Antibody substitutions against stress response regulator protein 1

The antibody Fv studied here covers a patch of stress response regulator protein 1 where a helix ends in small residues and runs into a charged loop, with a second loop alongside.

Target sequence: MLLSKRHVEPRVLLIEDAEETRELSRMALESQACHVAGVSSAEAALGLLAAGERFDLMFTDVNLGRVSGIEAANRVRGLYPELPILVTSGMDQHAVLPQLQDGIHFLPKPYNMSELLDAIRLCFRHADVGVLTGADAQAA

Starting antibody: VH: QVQLVQSGAEVKKPGASVKVSCKASGYTFEDFSVHWVRQAPGQGLEWMGYIVPLDGETKYNEKFKGKATMTSDTSASTAYMELSSLRSDDTAVYYCARIRGRYQYFAYWGQGTTVTVSS VL: DIVMTQSPSTLSASVGDRVTITCKASQSVSNYLAWYQQKPGKAPKLLISDATKLQSGVPSRFSGSGSGTEFTLTISSLQPDDFATYFCQQAYSSPLTFGQGTKLEIK

Co-folded model of the target and the binder:
Amino acid sequence: MLLSKRHVEPRVLLIEDAEETRELSRMALESQACHVAGVSSAEAALGLLAAGERFDLMFTDVNLGRVSGIEAANRVRGLYPELPILVTSGMDQHAVLPQLQDGIHFLPKPYNMSELLDAIRLCFRHADVGVLTGADAQAA
Amino acid sequence: QVQLVQSGAEVKKPGASVKVSCKASGYTFEDFSVHWVRQAPGQGLEWMGYIVPLDGETKYNEKFKGKATMTSDTSASTAYMELSSLRSDDTAVYYCARIRGRYQYFAYWGQGTTVTVSS
Amino acid sequence: DIVMTQSPSTLSASVGDRVTITCKASQSVSNYLAWYQQKPGKAPKLLISDATKLQSGVPSRFSGSGSGTEFTLTISSLQPDDFATYFCQQAYSSPLTFGQGTKLEIK
Repeated sequence: MLLSKRHVEPRVLLIEDAEETRELSRMALESQACHVAGVSSAEAALGLLAAGERFDLMFTDVNLGRVSGIEAANRVRGLYPELPILVTSGMDQHAVLPQLQDGIHFLPKPYNMSELLDAIRLCFRHADVGVLTGADAQAA
Repeated sequence: QVQLVQSGAEVKKPGASVKVSCKASGYTFEDFSVHWVRQAPGQGLEWMGYIVPLDGETKYNEKFKGKATMTSDTSASTAYMELSSLRSDDTAVYYCARIRGRYQYFAYWGQGTTVTVSS
Repeated sequence: DIVMTQSPSTLSASVGDRVTITCKASQSVSNYLAWYQQKPGKAPKLLISDATKLQSGVPSRFSGSGSGTEFTLTISSLQPDDFATYFCQQAYSSPLTFGQGTKLEIK
């Protein structure tokens, strides 16, 4: 099943500071026909966006060293309101969701491929129909 | 008001180098990349690449790797592009440009810098 | 690289005419397409983004249509200020590429 009707081969901006985890996530996404730009920091992601590089989804871990994925997600949401954002963490959702701006989705760790794909499909569906609340991140 | 003001026309001999400047004003320089686009006489537009002033990262069209070197000076709100080992087919107008919004659509352009390479 | 091919290369028209310029991409670019106007000695001016989105300050006689591989720029009633060269540009993938241009000349 396609992740999105509009994005046949979605372009994903992946933010993960741990190299091994980043490559595993890249491989998982690429197995589903995504094009992945993996970066290790929020600053690198902001640079690609500032250049106007085309992305259909930003997928970020919370634990990113100096700048957290929560801070990165909120900053990007403010600058690019139409870019879907998926945040993943092993932290409890009640600790993470209140810190996220409206419309940012959350995928708790650990997750399998089916859960990842459902979260991404939800991101694309909700971007098509308007503003999303943090509670909707768990519907995936 | 966003403005991009480029350095003046240059006439160079083959083998020389040239460095074109693009001074930005009316926005926070670090928030946007500076793109470079060339237009050879009687030809269309060619995207050359961009520089990210925030961290100095560059992306080049493969066609211009080794020919163009893009840099920036945040304290001067200025981007630079150096062309090396000039040949007559490097004769063109060189533009700096900036996007508006999140996609690579160039809403703001410098006035262009004509580089003429002749023996 | 995605090749953008415009037709016609040159178009002669009179004030008041309806003019269409076509841009064809060598593969789908979805709706990630811009149109620019360029007058001699001047930088290009962005007219349309996302295939159909008219930029602020651009006259409503300009419109864009299409998606995927075929796109059209239309000027509904040509004015003297519209004689220029027009370029399409895809923003779908790197390297960014432009069409070769369509020169619109007064008849």

Residues are numbered sequentially along each chain, not by an antibody convention. Every structure and outcome here is computed, and none is measured.

At the start, heavy-chain S33, H35, Y50, V52 and Q104 gather around the helix end, near target G47 and A51. Heavy-chain K59 pairs with target E53, and tyrosines from both chains rest against target R54. Each candidate is made from, and compared with, the best design so far, called the template.

1. Q: How does heavy-chain H35I/V52N fare? A: It underperforms badly in silico. In the template, heavy-chain H35 hydrogen-bonds to the backbone of target A51, and V52 lies against target G47. Isoleucine cannot make that bond, and asparagine puts a polar group at a nonpolar contact. Either could matter, but the candidate has no reliable predicted placement to inspect.

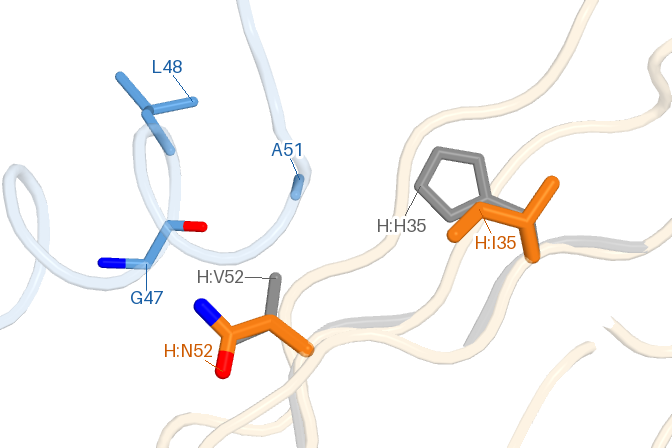
Heavy-chain H35I/V52N is laid onto the template's pose, with old side chains gray, new ones orange, and target G47, L48 and A51 blue. The close-ups each come from a single predicted structure, whose polar contacts are dashed; the description keeps to bonds found in a majority of the models.

2. Q: What about heavy-chain L54I/R102Y with light-chain V29I? A: The calculation strongly disfavors it and finds no convincing complex. Heavy-chain R102 normally bonds to the backbone of target F55 and leans on target Y80 and L83. Heavy-chain L54 only grazes target E43, and light-chain V29 has no lasting contact, so exchanging the flexible, charged arginine for a rigid ring is the likeliest cause, though it is not isolated.

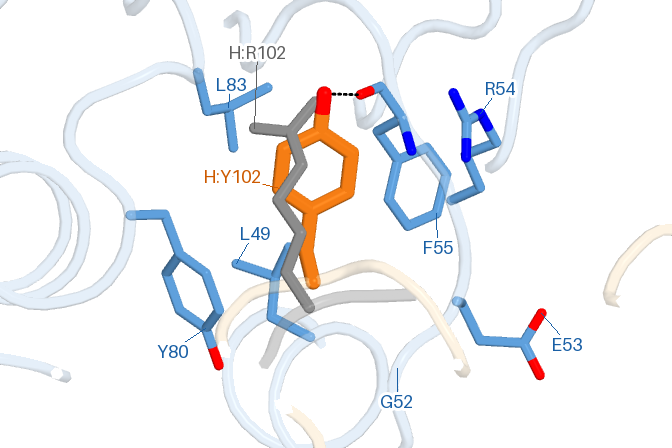
Heavy-chain R102Y is shown near target F55, Y80 and L83.

3. Q: What follows from heavy-chain D55I with light-chain N31K? A: This candidate outperforms the template in silico and replaces it. Heavy-chain D55 hardly reaches target E43 and A44, whereas isoleucine settles against both. Removing a negative charge beside a glutamate while adding nonpolar surface plausibly helps. Light-chain position 31 goes from brushing target R6 to no stable contact, so its share is unclear. Both substitutions carry forward.

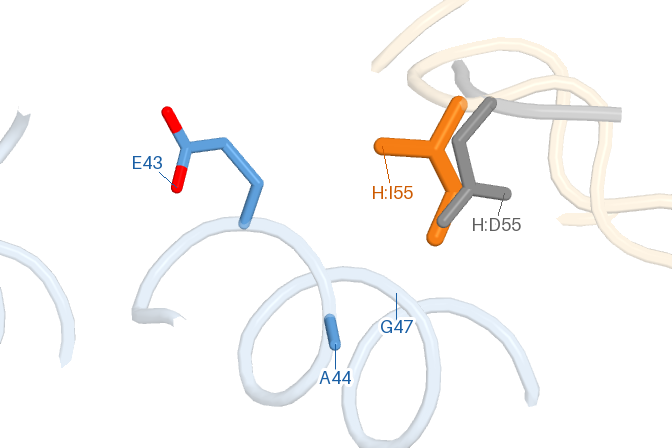
Heavy-chain D55I appears beside target E43, A44 and G47.

4. Q: How does heavy-chain V52I/Q104F compare? A: It is heavily disfavored by the calculation. Heavy-chain Q104 hydrogen-bonds to the backbone of target A51 and touches target G52, and a phenylalanine side chain cannot supply that bond. Isoleucine meanwhile adds bulk facing target G47. With no dependable pose for the candidate, the contacts do not establish the cause.

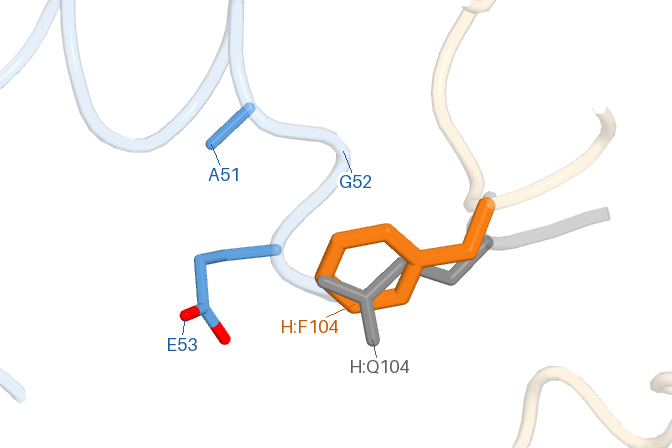
Heavy-chain Q104F is drawn with target A51, G52 and E53.

5. Q: What does heavy-chain V52I/R100L/Q104M do? A: It comes out about level in silico, and the template stays. Heavy-chain I52 touches target G47 as valine does, and R100L gives up only a glancing contact with target A139. Heavy-chain M104 loses glutamine's hydrogen bond but lies across target A51, G52 and E53, so broader packing may make up for the bond.

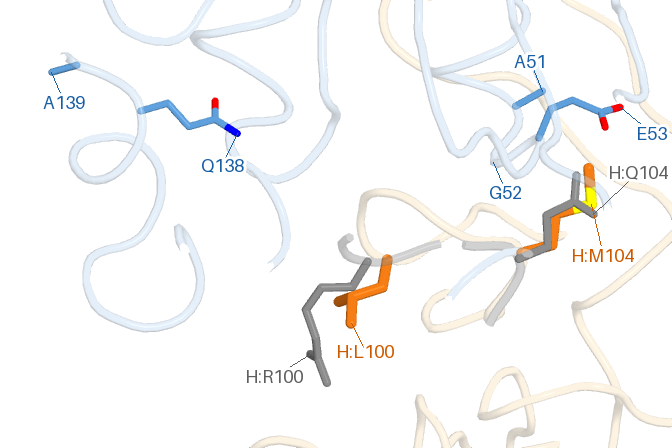
Heavy-chain R100L/Q104M is shown with target A51, G52, E53 and A139.

6. Q: Where does heavy-chain Y50G/R102M land? A: It underperforms by a wide margin in silico. Glycine removes the tyrosine's packing against target A51 and E53, along with its hydrogen bond to the latter. Methionine still meets target Y80 and L83 and lies against R54 and F55, but forfeits the backbone bond. The antibody shifts, gaining some contacts while heavy-chain S33 and H35 let go of target A51. Both substitutions may remove anchors.

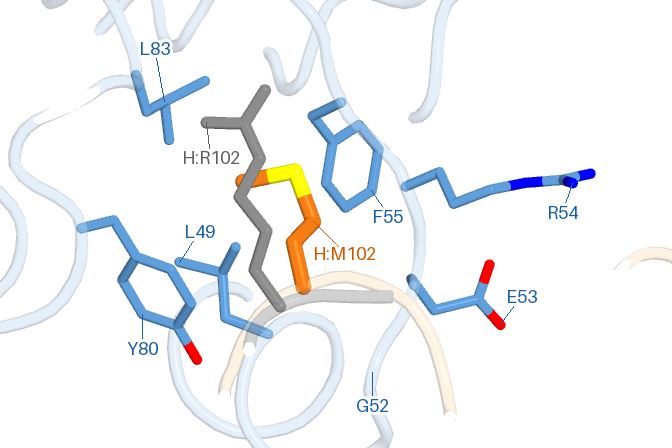
Heavy-chain R102M appears among target R54, F55, Y80 and L83.

7. Q: What happens with heavy-chain R102N/Q104Y? A: The calculation disfavors it sharply and cannot place it with confidence. Both original side chains hydrogen-bond to the target backbone, at F55 and A51 respectively. Asparagine is probably too short to take over the arginine's contacts, and tyrosine may not reproduce the glutamine's bond. Their effects cannot be separated here.

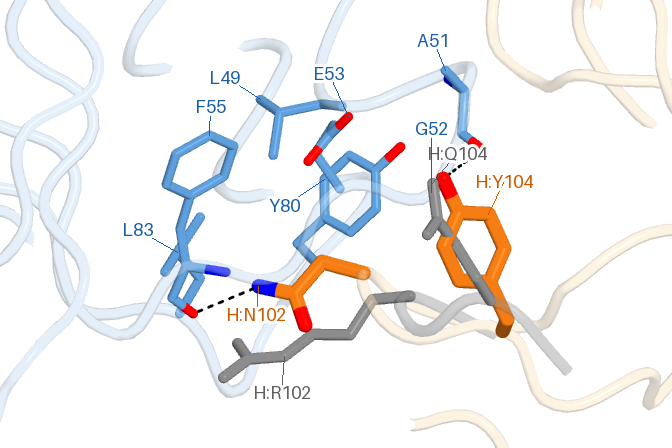
Heavy-chain R102N/Q104Y is drawn near target A51, G52, F55 and Y80.

8. Q: How does heavy-chain S33A/V52I fare? A: It is favored by the calculation and becomes the template. Alanine keeps serine's contact with target A51 without the hydroxyl, while isoleucine extends from target G47 to L48. More nonpolar surface seems to suit this hydrophobic helix face, although neither substitution is tested alone.

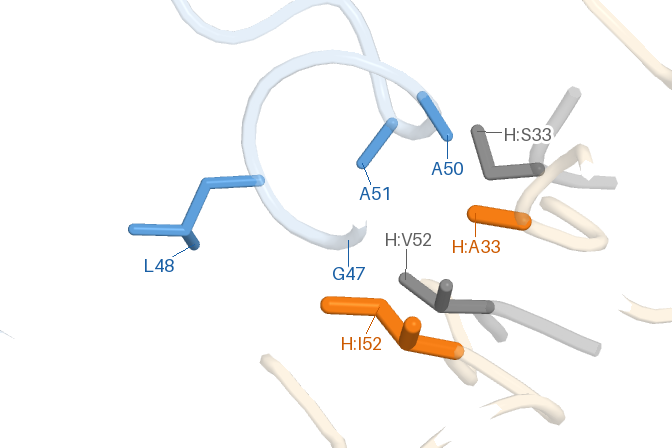
Heavy-chain S33A/V52I is shown beside target G47, L48, A50 and A51.

9. Q: What about heavy-chain Q104R with light-chain Y92G? A: In silico it underperforms severely, yielding no trustworthy complex. Light-chain Y92 rests on target R54 and bonds to it through its own backbone, and glycine removes the ring and may loosen the loop. At heavy-chain 104, arginine replaces the glutamine bonded to target A51 and may bring an unwelcome positive charge toward target R54.

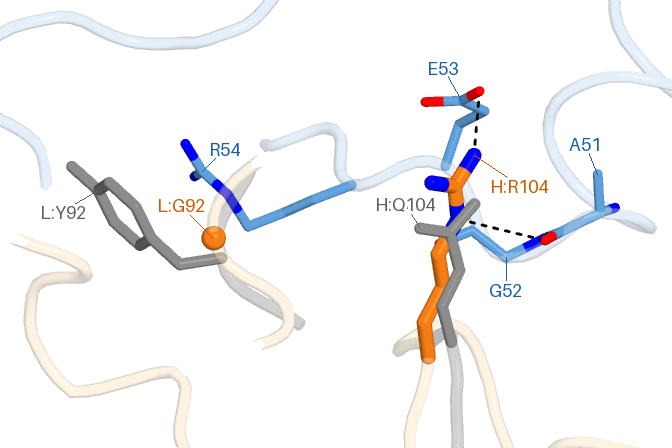
Heavy-chain Q104R and light-chain Y92G appear with target A51, G52, E53 and R54.

10. Q: What follows from heavy-chain G101R/Q104F with light-chain Y92D? A: The calculation favors it, and all three substitutions enter the template. Where glycine only skims target Y80, heavy-chain R101 packs against it, bonds to it through its own backbone, hydrogen-bonds to the backbone of target L79 and forms a salt bridge with target E82. Heavy-chain F104 covers target A51, G52 and E53, with a backbone-to-backbone bond to G52. Light-chain D92 trades ring packing for salt bridges with target R11 and R54. Nearby, heavy-chain F32 and I99 close onto target A50 and A51, and heavy-chain R102 exchanges target L83 for E82. Charge pairing on both flanks is a plausible source of the gain. Q104F also occurs in the disfavored candidate 4, so its value may depend on its neighbors.

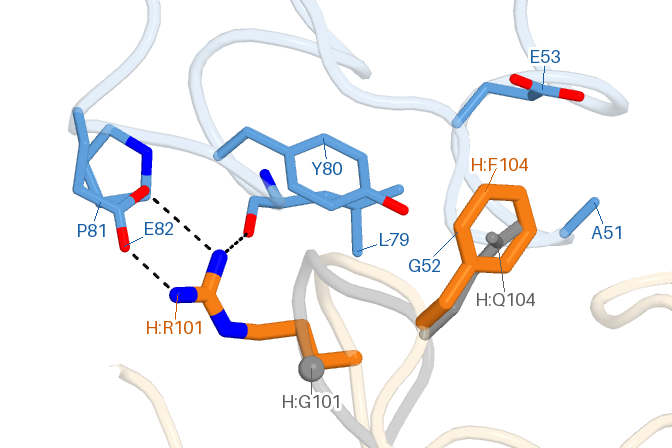
Heavy-chain G101R/Q104F is drawn with target A51, G52, E53, L79, Y80 and E82.

11. Q: How does heavy-chain I52N/I55W compare? A: It greatly underperforms the template in silico. Asparagine gains a hydrogen bond to the backbone of target G47 but loses target L48, while tryptophan keeps target E43 and loses A44. Heavy-chain F32, L54 and I99 also shed helix contacts. New hydrogen bonding apparently does not repay the loss of close nonpolar fit.

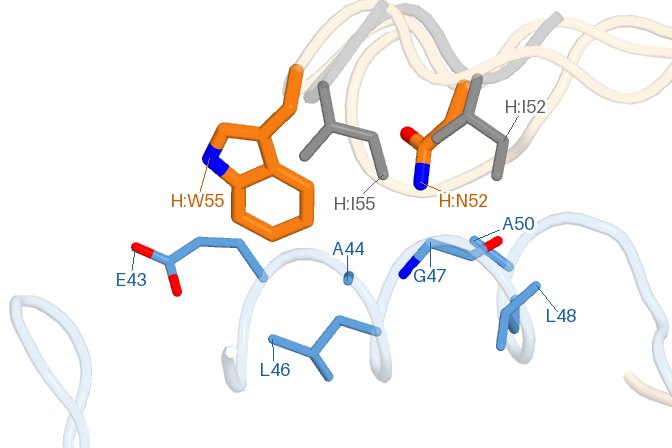
Heavy-chain I52N/I55W is shown along target E43, A44, G47 and L48.

12. Q: What does heavy-chain D31M/Y50L do? A: It is strongly disfavored by the calculation, which leaves its position uncertain. In the template, heavy-chain D31 forms a salt bridge with target R75, while heavy-chain Y50 touches target A51 and hydrogen-bonds to target E53. Neither nonpolar replacement can make the polar interaction it displaces, which may explain the drop.

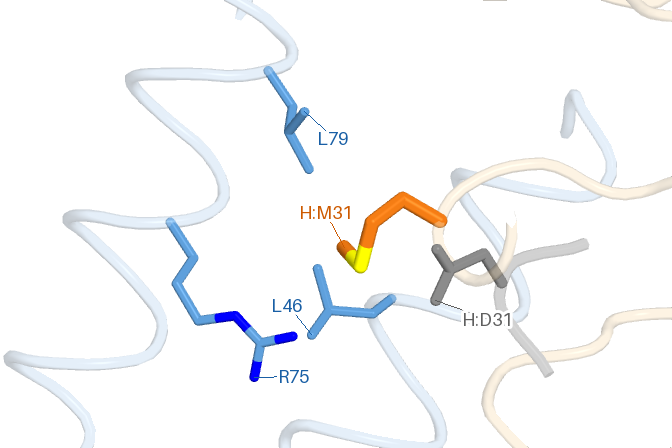
Heavy-chain D31M appears near target L46, R75 and L79.

13. Q: Where does light-chain S30G/S93I/L96V land? A: The calculation is essentially indifferent, and the template is kept. Light-chain positions 30 and 96 have no persistent target contact before or after, and position 93 just brushes target R11 either way. Heavy-chain F32 loses its contact with target A50, and F104 its backbone bond to target G52, at no evident cost.

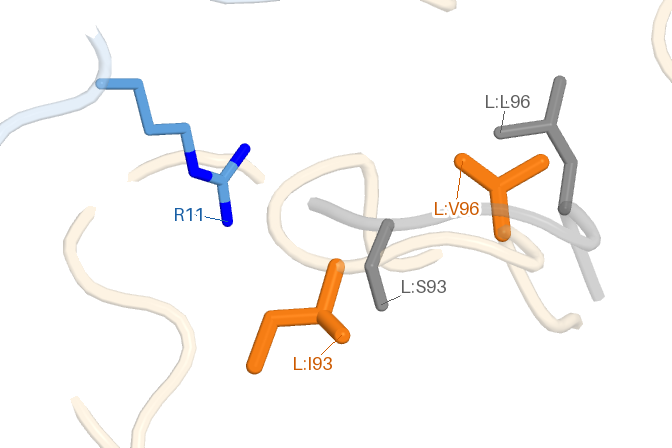
Light-chain S93I/L96V is drawn with target R11.

14. Q: What happens with heavy-chain I52S/Y103E/F104L? A: This candidate underperforms steeply in silico. Serine bonds to the backbone of target G47 but no longer reaches L48. Glutamate gives up the tyrosine's packing against target R54 and forms no salt bridge in return. Leucine touches only target G52, where phenylalanine also spans A51 and E53. The combined loss of packing probably outweighs the contacts gained elsewhere.

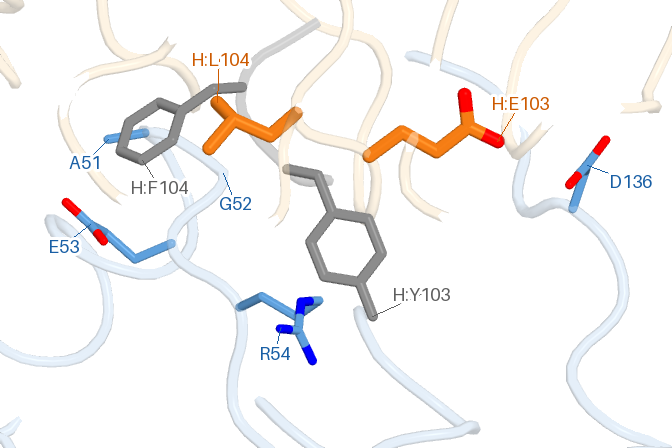
Heavy-chain Y103E/F104L is shown with target A51, G52, E53 and R54.

15. Q: How does heavy-chain Y50G with light-chain D92K fare? A: The calculation disfavors it heavily, and no credible pose emerges. Glycine removes the side chain that meets target A51 and E53. Lysine reverses the charge paired with target R11 and R54, probably turning attraction into repulsion. Either change could account for the result.

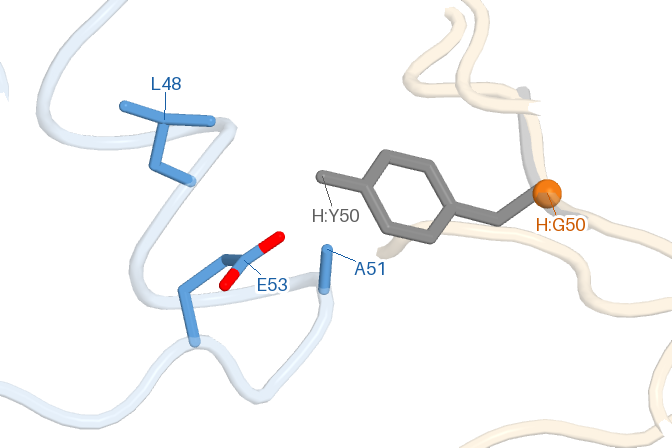
Heavy-chain Y50G is laid onto the template's pose beside target L48, A51 and E53.

The best design overall is candidate 10, which far outperforms the starting antibody in silico and has a confidently predicted interface. It carries heavy-chain S33A/V52I/D55I/G101R/Q104F and light-chain N31K/Y92D.

Final antibody: VH: QVQLVQSGAEVKKPGASVKVSCKASGYTFEDFAVHWVRQAPGQGLEWMGYIIPLIGETKYNEKFKGKATMTSDTSASTAYMELSSLRSDDTAVYYCARIRRRYFYFAYWGQGTTVTVSS VL: DIVMTQSPSTLSASVGDRVTITCKASQSVSKYLAWYQQKPGKAPKLLISDATKLQSGVPSRFSGSGSGTEFTLTISSLQPDDFATYFCQQADSSPLTFGQGTKLEIK

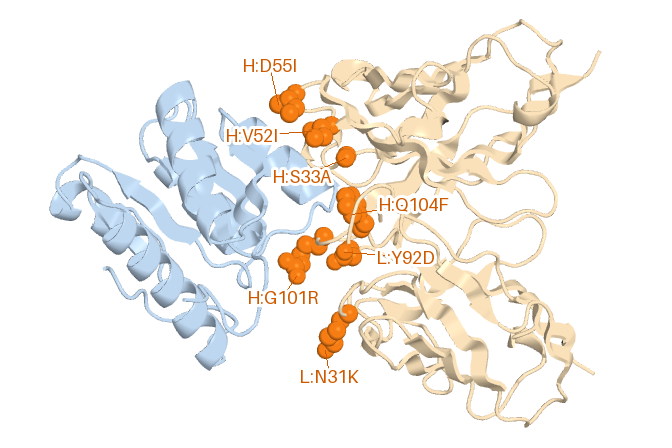
The whole final complex shows the target in pale blue, the antibody in pale orange, and side chains that differ from the start as orange spheres.

Against this target, the predictions favor a close nonpolar fit over the helix and its end. That means isoleucine at heavy-chain 55 for target E43 and A44, isoleucine at heavy-chain 52 for target G47 and L48, and a small side chain at heavy-chain 33 for target A51. In the final setting, heavy-chain F104 spans target A51 to E53, while heavy-chain H35 and Y50 supply hydrogen bonds to the target's A51 backbone and E53 respectively.

Around that center, the predictions favor matched charges: heavy-chain D31 with target R75, heavy-chain K59 with target E53, heavy-chain R101 and R102 with target E82, and light-chain D92 with target R11 and R54. Heavy-chain Y103 and light-chain Y32 add aromatic packing against target R54.

The predictions disfavor candidates that replace heavy-chain Y50 or R102, put a polar residue at heavy-chain 52 or tryptophan at 55, or place glycine or lysine at light-chain 92. Because every candidate combines substitutions, each of these single-position preferences remains an inference.